Mutating a nanobody against a putative gamma-glutamylcyclotransferase

The target is a putative gamma-glutamylcyclotransferase from Alteromonadaceae.

Target sequence: MRFTGKQPFFCYGTLLLARYQRLLFAQRLPVTPATLYGWRMRLGYDGYRYISPAPHHRVTGGVIWLTPQQQQAADRWEDVPYYRRESLRVKARSRILNVQAYTRRFAKGRSCPPQLYSTHSAGRLTLRPFR

Starting nanobody, numbered sequentially along the chain: QVQLVESGGGLVQAGGSLTLSCVASGRTEFIPIVGWFRQAPGKEREFVAAINLINGFTNYADSVKGRFTISRDDAKNTVYLQMNSLKPEETAVYYCAASQRKYRSRDKDKYDYWGQGTQVTVSS

Here is the predicted structure of the unmutated complex.
């Protein structure tokens, strides 16, 4: 049974972090671990991670459920349409979920380091120091 | 809301240096991006530099790369613009601006809060 108006969002960056959930949604949200197959995470030249299609790759992240107001906050935070919001399928435990996700299919960037959060509790990223 | 107060403007000779400050006050909040813009008389307000307070990433207009440095002091809620090797054409009112979006932007329309500006005059 889903609540009226809530939609599942597959997240792989700032929207998974408790700090930003509290700032954007006024509360922490439960995160369900999930995997997106056929997509690859890269590090954009803007210092943020994005995902784009990539056969034989996968993205590990999590699903959160957002009310309509929270969806609007997320869209504003992601500066839609700088990131495109689109429907994707993810595997969460043994289930396939239809989710919304923020993507940049044609963005330029470089390889993403193995860890999303390399050095700081705030999830800070830099272009240089992933060693 | 958020108030931004610029300071550090003034008169400087060409080739000289100046440091601008932008102090943020109000809600301690969703301000991921602080930028500097400038407006010379009769011209459009143009992008100078921006810093992303979440990831530390900086961005500069091509005309100022290598001469200007944007930095921050989180304890003082202050962002700085160090301007070196100043040119007379950089005479303008300099504005601090803040965006509630996580992505840096050169687009002035993406900034939600603006300071009143500080005059920088570069003499020949």
């Amino acid at each position: 049974m889903r609540f009226t108006g809530k939609q599942p969002f597959f997240c792989y960056g700032t929207l998974l972090l408790a700090r930003y959930q509290r700032l954007l949604f006024a509360q922490r949200l439960p995160v369900t671990p999930a995997t997106l197959y056929g997509w690859r995470m890269r590090l954009g030249y803007d210092g943020y991670r994005y995902i784009s299609p990539a056969p034989h790759h996968r993205v590990t992240g999590g699903v959160i459920w957002l009310t309509p107001q929270q969806q609007q906050a997320a869209d504003r935070w992601e500066d839609v349409p700088y990131y495109r919001r689109e429907s994707l399928r993810v595997k969460a435990r043994s289930r396939i979920l239809n989710v919304q996700a923020y993507t940049r299919r044609f963005a330029k960037g470089r390889s993403c380091p193995p860890q999303l959060y390399s050095t700081h509790s705030a999830g800070r990223l830099t272009l240089r120091p992933f060693r | 809301q958020v108030q931004l107060v610029e300071s550090g403007g003034g008169l400087v000779q060409a080739g000289g240096s100046l440091t601008l400050s932008c102090v943020a006050s109000g809600r301690t909040e969703f301000i991921p991006i602080v930028g500097w813009f400038r407006q010379a008389p009769g011209k459009e307000r143009e992008f100078v530099a921006a810093i992303n307070l979440i990831n530390g990433f900086t961005n500069y207009a091509d005309s100022v790369k290598g001469r200007f440095t944007i930095s921050r002091d989180d304890a003082k809620n202050t962002v700085y613009l160090q301007m070196n090797s100043l040119k007379p054409e950089e005479t303008a009112v300099y504005y601090c601006a803040a965006s509630q979006r996580k992505y840096r932007s050169r687009d002035k329309d993406k900034y939600d809060y603006w300071g009143q500006g500080t005059q920088v005059t570069v003499s020949s």

All structures and effects on binding described here are computational predictions, not measurements.

I need a binder at least as good as the parent sequence, meaning the best design so far. Does G56F clear that bar?

Prediction: Yes, it roughly matches the parent sequence. Binder G56, in CDR2, has no stable contact with the target, and phenylalanine only grazes target R131. The ring seems to bury too little surface to matter, and G56 stays.

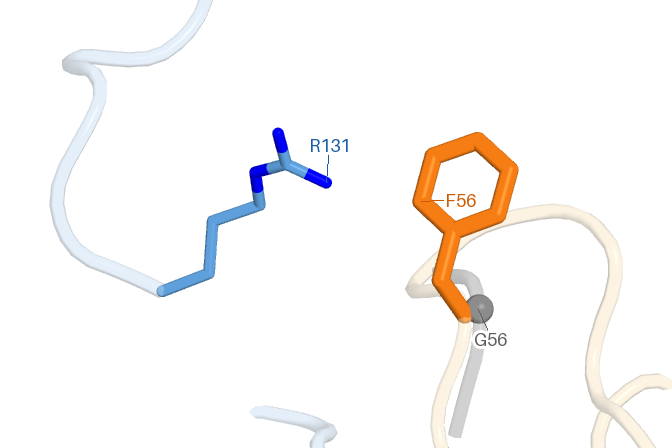
G56F near target R131, with the old side chain in gray, the new one in orange and target residues in blue. Throughout, dashed lines are the polar contacts of just the one model drawn; a bond that most other predictions lack is treated as absent in the text.

Does the K102E design bind the target more tightly than the parent sequence?

Prediction: No; modelled binding is weaker. Binder K102, in CDR3, forms a salt bridge with target E78, lies against target Y48 and W77, and hydrogen-bonds to both through its backbone. The glutamate design cannot be placed reliably on the target, so its contacts are unknown. A negative charge facing target E78 probably turns attraction into repulsion. K102 stays.

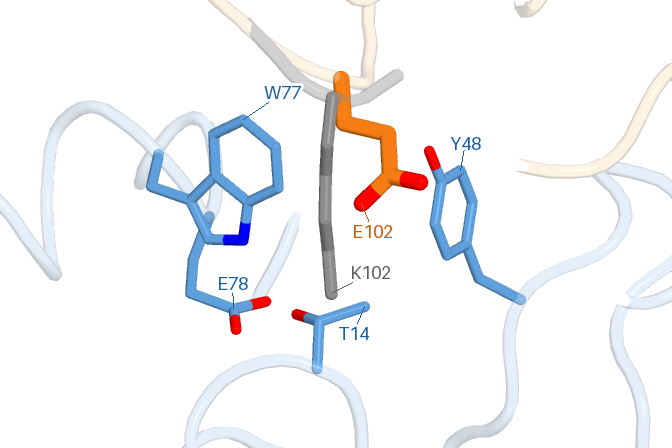
K102E laid onto the parent sequence's pose, with target T14, Y48, W77 and E78.

What is the call on Y103R: keep, cut or indifferent?

Prediction: Keep; computed binding improves. Binder Y103, in CDR3, sits among target Y48, E78, D79, Y82 and Y83, with hydrogen bonds to E78 and Y83. Arginine still rests on target Y48 and Y82 and forms a salt bridge with D79. A long, positive side chain plausibly suits this mix of aromatic and acidic residues.

The pose also shifts. Binder Q100 trades its hydrogen bond to target R76 for contact with target L23, while binder N52 and R101 stop packing against target Y48 and D79, respectively. Y103R joins the parent sequence.

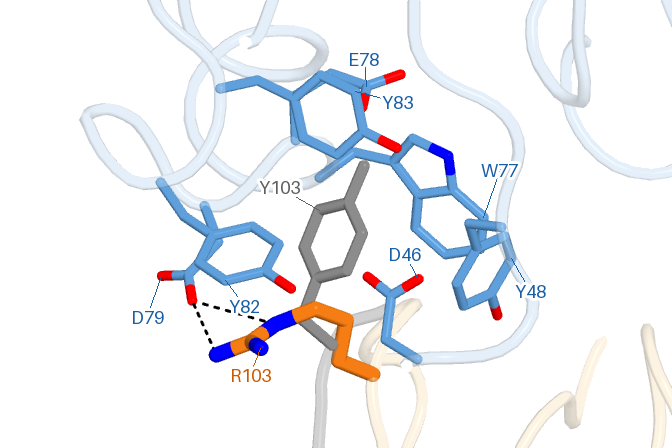
Y103R among target D46, Y48, W77, E78, D79, Y82 and Y83.

Does Q100L represent an improvement in binding?

Prediction: Yes, an improvement is expected. In the parent sequence, binder Q100 in CDR3 lies against the hydrophobic target L23 and makes no hydrogen bond to the target. Leucine only brushes target L23 and W77, so closer packing does not explain the gain. A nonpolar side chain may simply cost less to shield from water here than an amide does. Q100L is carried forward.

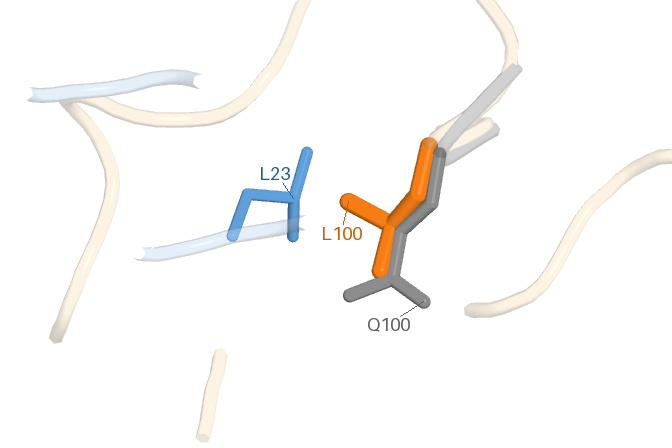
Q100L beside target L23.

Is I54V expected to increase affinity for the target?

Prediction: No; a large decrease is expected. Binder I54, in CDR2, nestles against target Y20, Y48 and W77, whereas valine, one carbon smaller, retains only Y20. Binder F30 also loses target R22. New contacts from binder R101 to target D79 and from binder K102 to target W77 and E78 do not compensate. Poorer filling of the aromatic patch may contribute, at least with the surrounding residues as they are here. I54 stays.

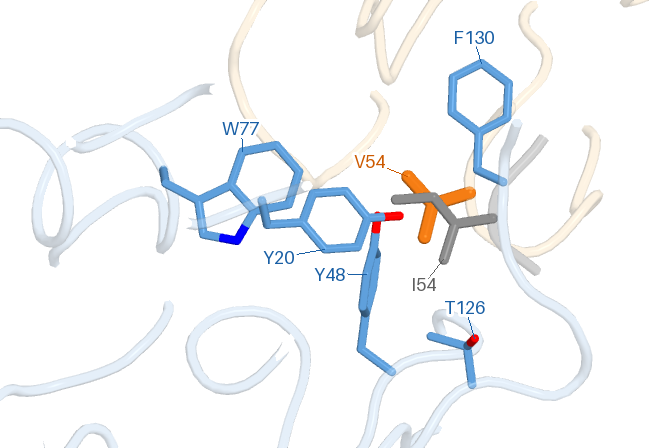
I54V with target Y20, Y48, W77, T126 and F130.

Is the R103Y design at least as good a binder as the parent sequence?

Prediction: No, its modelled binding falls far short. Tyrosine keeps the contacts with target Y48 and Y82 but cannot reproduce the arginine's salt bridge to target D79. Binder K110 now pairs with D79 and binder F57 reaches target Y45, while binder F30 loses target R22. Since the replacement salt bridge does not rescue the design, the positive charge seems most useful at position 103 itself. R103 stays.

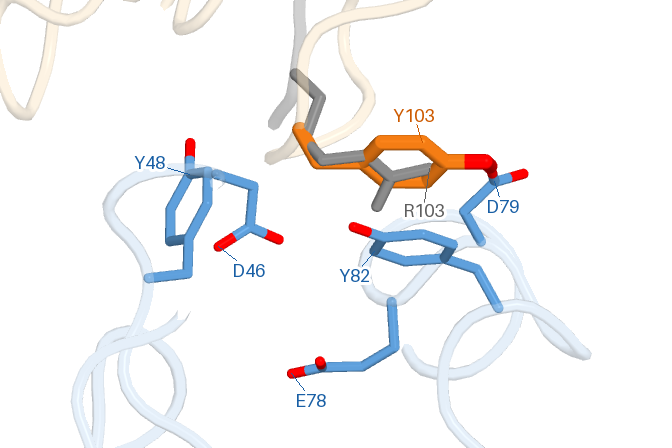
R103Y with target D46, Y48, E78, D79 and Y82.

Does the P32L design bind more tightly than the parent sequence?

Prediction: No; it is predicted to bind more weakly. Binder P32, in CDR1, rests on target W77, and so does leucine. The pose shifts, however, and binder F30 loses target R19 and R22, although binder R103 gains a salt bridge with target D46. Proline restricts the backbone and may hold CDR1 in a shape that places F30 well. P32 stays.

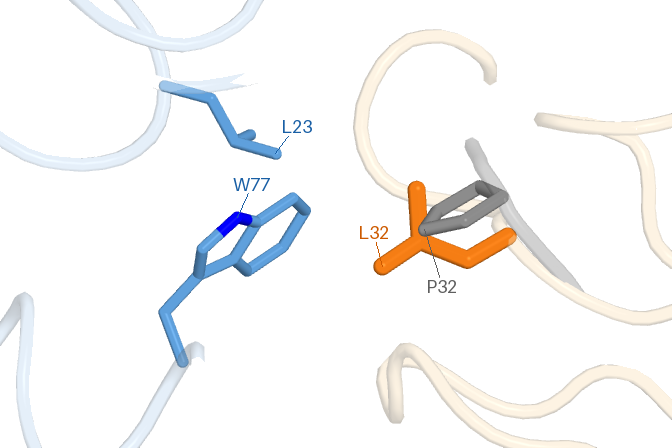
P32L beside target L23 and W77.

What is the call on N52S together with R104V: keep, cut or indifferent?

Prediction: Keep; modelled binding improves. Binder N52, in CDR2, hydrogen-bonds to target Y48, which the smaller serine hardly reaches. Binder position 104, in CDR3, has no lasting target contact as either arginine or valine. Elsewhere, binder P32 gains contact with target L23 and binder N55 with target Y48, so the loops may settle more snugly. Neither mutation is tested alone, so neither can take the credit. Both enter the parent sequence.

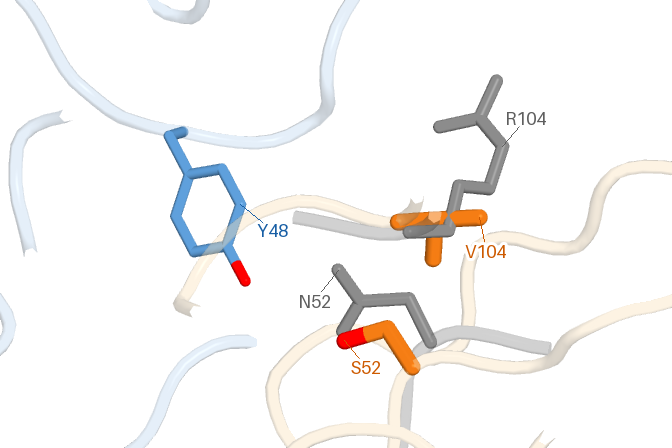
N52S and R104V, with target Y48.

Does T58I improve binding to the target?

Prediction: No; computed binding is about the same. Neither threonine nor isoleucine at this CDR2 position engages the target consistently, which probably explains the tolerance. Binder I54 loses contact with target F130 at no evident cost. T58 stays.

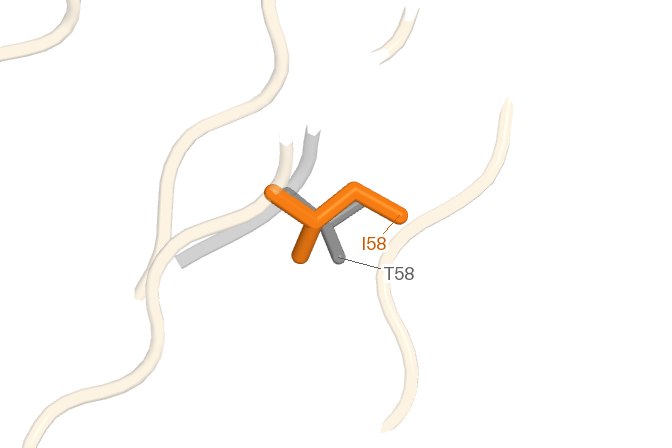
T58I, with no target residue close enough to be drawn.

Is R103Y expected to increase affinity now that the parent sequence carries S52 and V104?

Prediction: No; a large decrease is expected again. This time tyrosine lies against target Y48, E78, D79, Y82 and Y83 and hydrogen-bonds to E78 and Y83. Yet the salt bridge to D79 is gone, binder P32 loses target L23, and binder I54 loses target F130. Every comparison at this position favors arginine, suggesting that matching the target's charge matters more here than touching more residues. R103 stays.

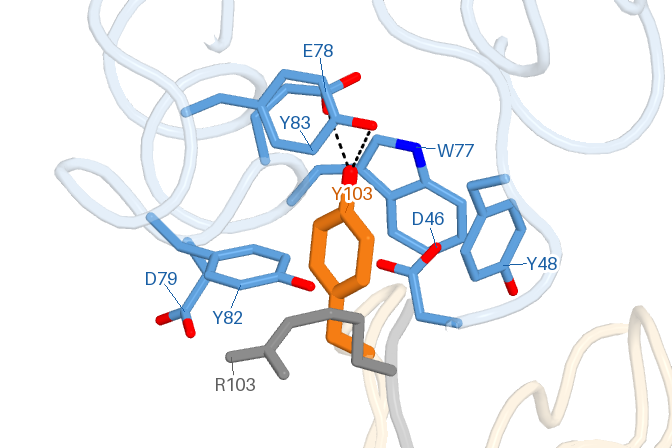
R103Y among target D46, Y48, W77, E78, D79, Y82 and Y83.

Does a design with both P32A and I54V meet the standard of the parent sequence?

Prediction: Yes, its predicted binding is about equal. Alanine at binder position 32 keeps target W77 but loses L23. Valine at 54 keeps target Y20 and Y48 but loses W77 and F130. Binder F30 leaves target R19 and R22, and binder R103 leaves target Y48. In exchange, binder R101 packs and forms a salt bridge with target D79, and binder K102 gains a backbone hydrogen bond with target W77.

The contacts do not readily explain why valine is tolerated here after its earlier large penalty; its effect seems to depend on the rest of the binder. Neither mutation is adopted.

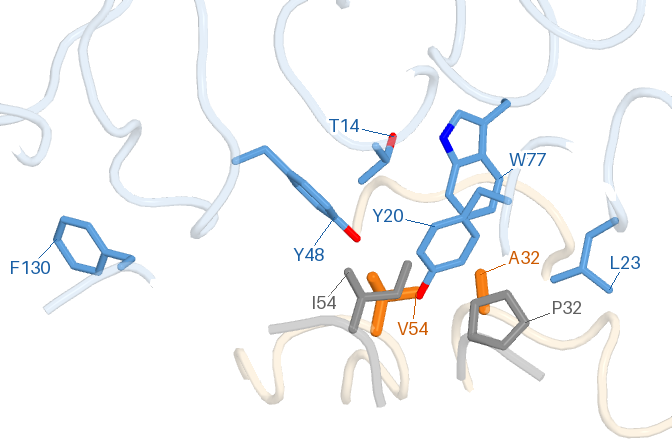
P32A and I54V with target T14, Y20, L23, Y48, W77 and F130.

Does the design combining P32A and D109E bind more tightly than the parent sequence?

Prediction: No; computed binding is weaker. Alanine again keeps target W77 and loses L23, while binder position 109, in CDR3, makes no stable target contact with either acidic side chain. Binder F30 loses target R19 and R22 and binder I54 loses target F130, although binder R101 gains a salt bridge with target D79. The contacts point toward CDR1, but this design alone cannot separate the two mutations. Both are dropped.

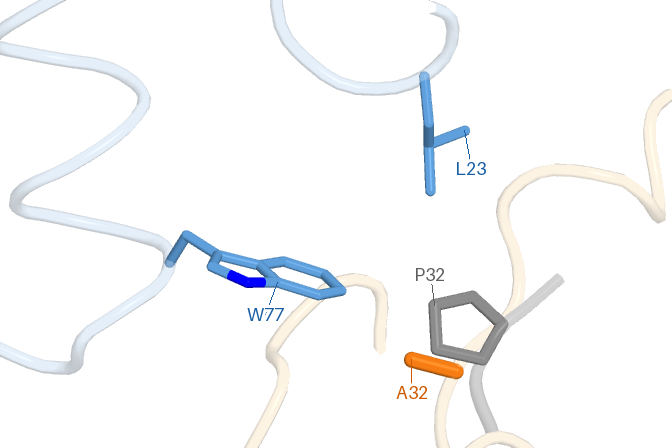
P32A from the paired design, with target L23 and W77.

What is the call on P32A alone: keep, cut or indifferent?

Prediction: Cut; modelled binding worsens. The binder's proline lies against target L23 and W77, whereas alanine only skims W77. Binder F30 loses target R19 and R22, as it does whenever P32 is replaced. With both a larger and a smaller residue faring worse as single mutations, proline's hold on the loop shape is a likelier explanation than size alone.

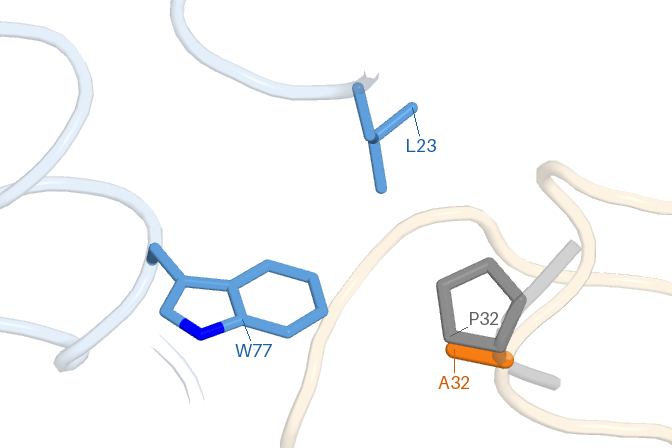
P32A beside target L23 and W77.

Does D109E alone represent an improvement in binding?

Prediction: No; predicted binding is neither better nor worse. The mutation preserves the negative charge, and neither side chain has a persistent target contact. Only the contact between binder I54 and target F130 is lost. The single mutations together indicate that P32A accounts for the decline of the pair. D109 stays.

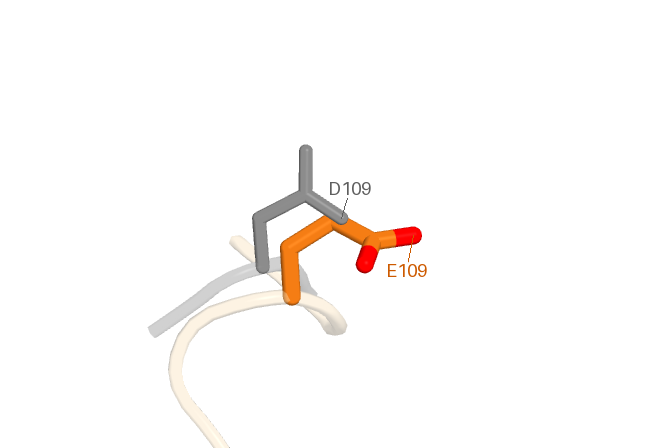
D109E, with no target residue near enough to be drawn.

Is F30L expected to increase affinity for the target?

Prediction: No; essentially no change is expected. Binder F30, in CDR1, lies along a target helix at R19, R22 and L23. Leucine keeps R19 and L23, which suggests that a sizeable hydrophobic side chain suffices and that the R22 contact alone is dispensable. F30 stays.

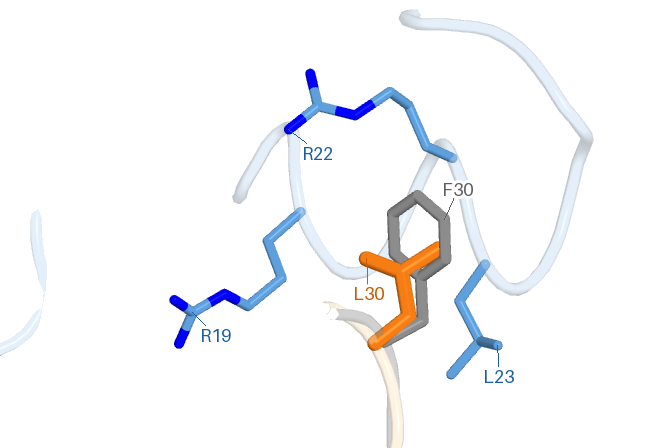
F30L with target R19, R22 and L23.

The best design overall carries N52S, Q100L, Y103R and R104V. It is predicted to bind far better than the starting nanobody, with moderate confidence in the modelled interface.

Final sequence: QVQLVESGGGLVQAGGSLTLSCVASGRTEFIPIVGWFRQAPGKEREFVAAISLINGFTNYADSVKGRFTISRDDAKNTVYLQMNSLKPEETAVYYCAASLRKRVSRDKDKYDYWGQGTQVTVSS

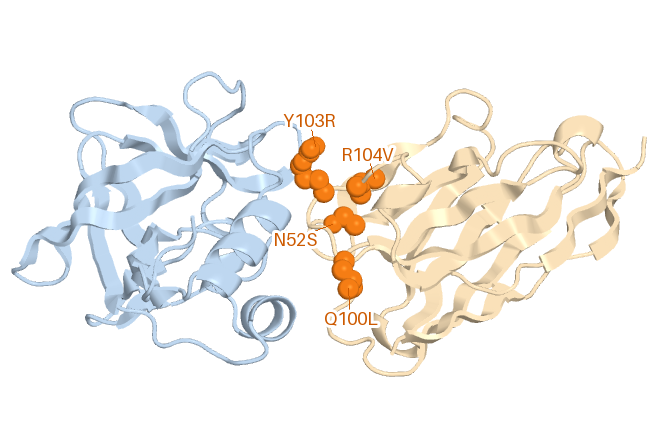
The final complex, with the target in pale blue, the binder in pale orange and the mutated side chains as orange spheres.

The predictions favor a binder that meets the target's acidic residues with positive charge: binder K102 against target E78, and binder R103 against target D79, both also resting on target Y48. Around target L23 and the aromatic Y20, Y48 and W77, they favor nonpolar binder residues, namely leucine at 100, isoleucine at 54, proline at 32, and phenylalanine or leucine at 30. Binder N55 and F57 contact the target loop at D46 and G47, though no alternatives are tested there, and binder S52 and V104 are supported only as a pair.

The predictions argue against glutamate at binder position 102, tyrosine at 103, and leucine or alanine at 32, and they mark valine at 54 as a risk that depends on context. The mutations tried at binder positions 56, 58 and 109, which make little or no target contact, offer no predicted gain.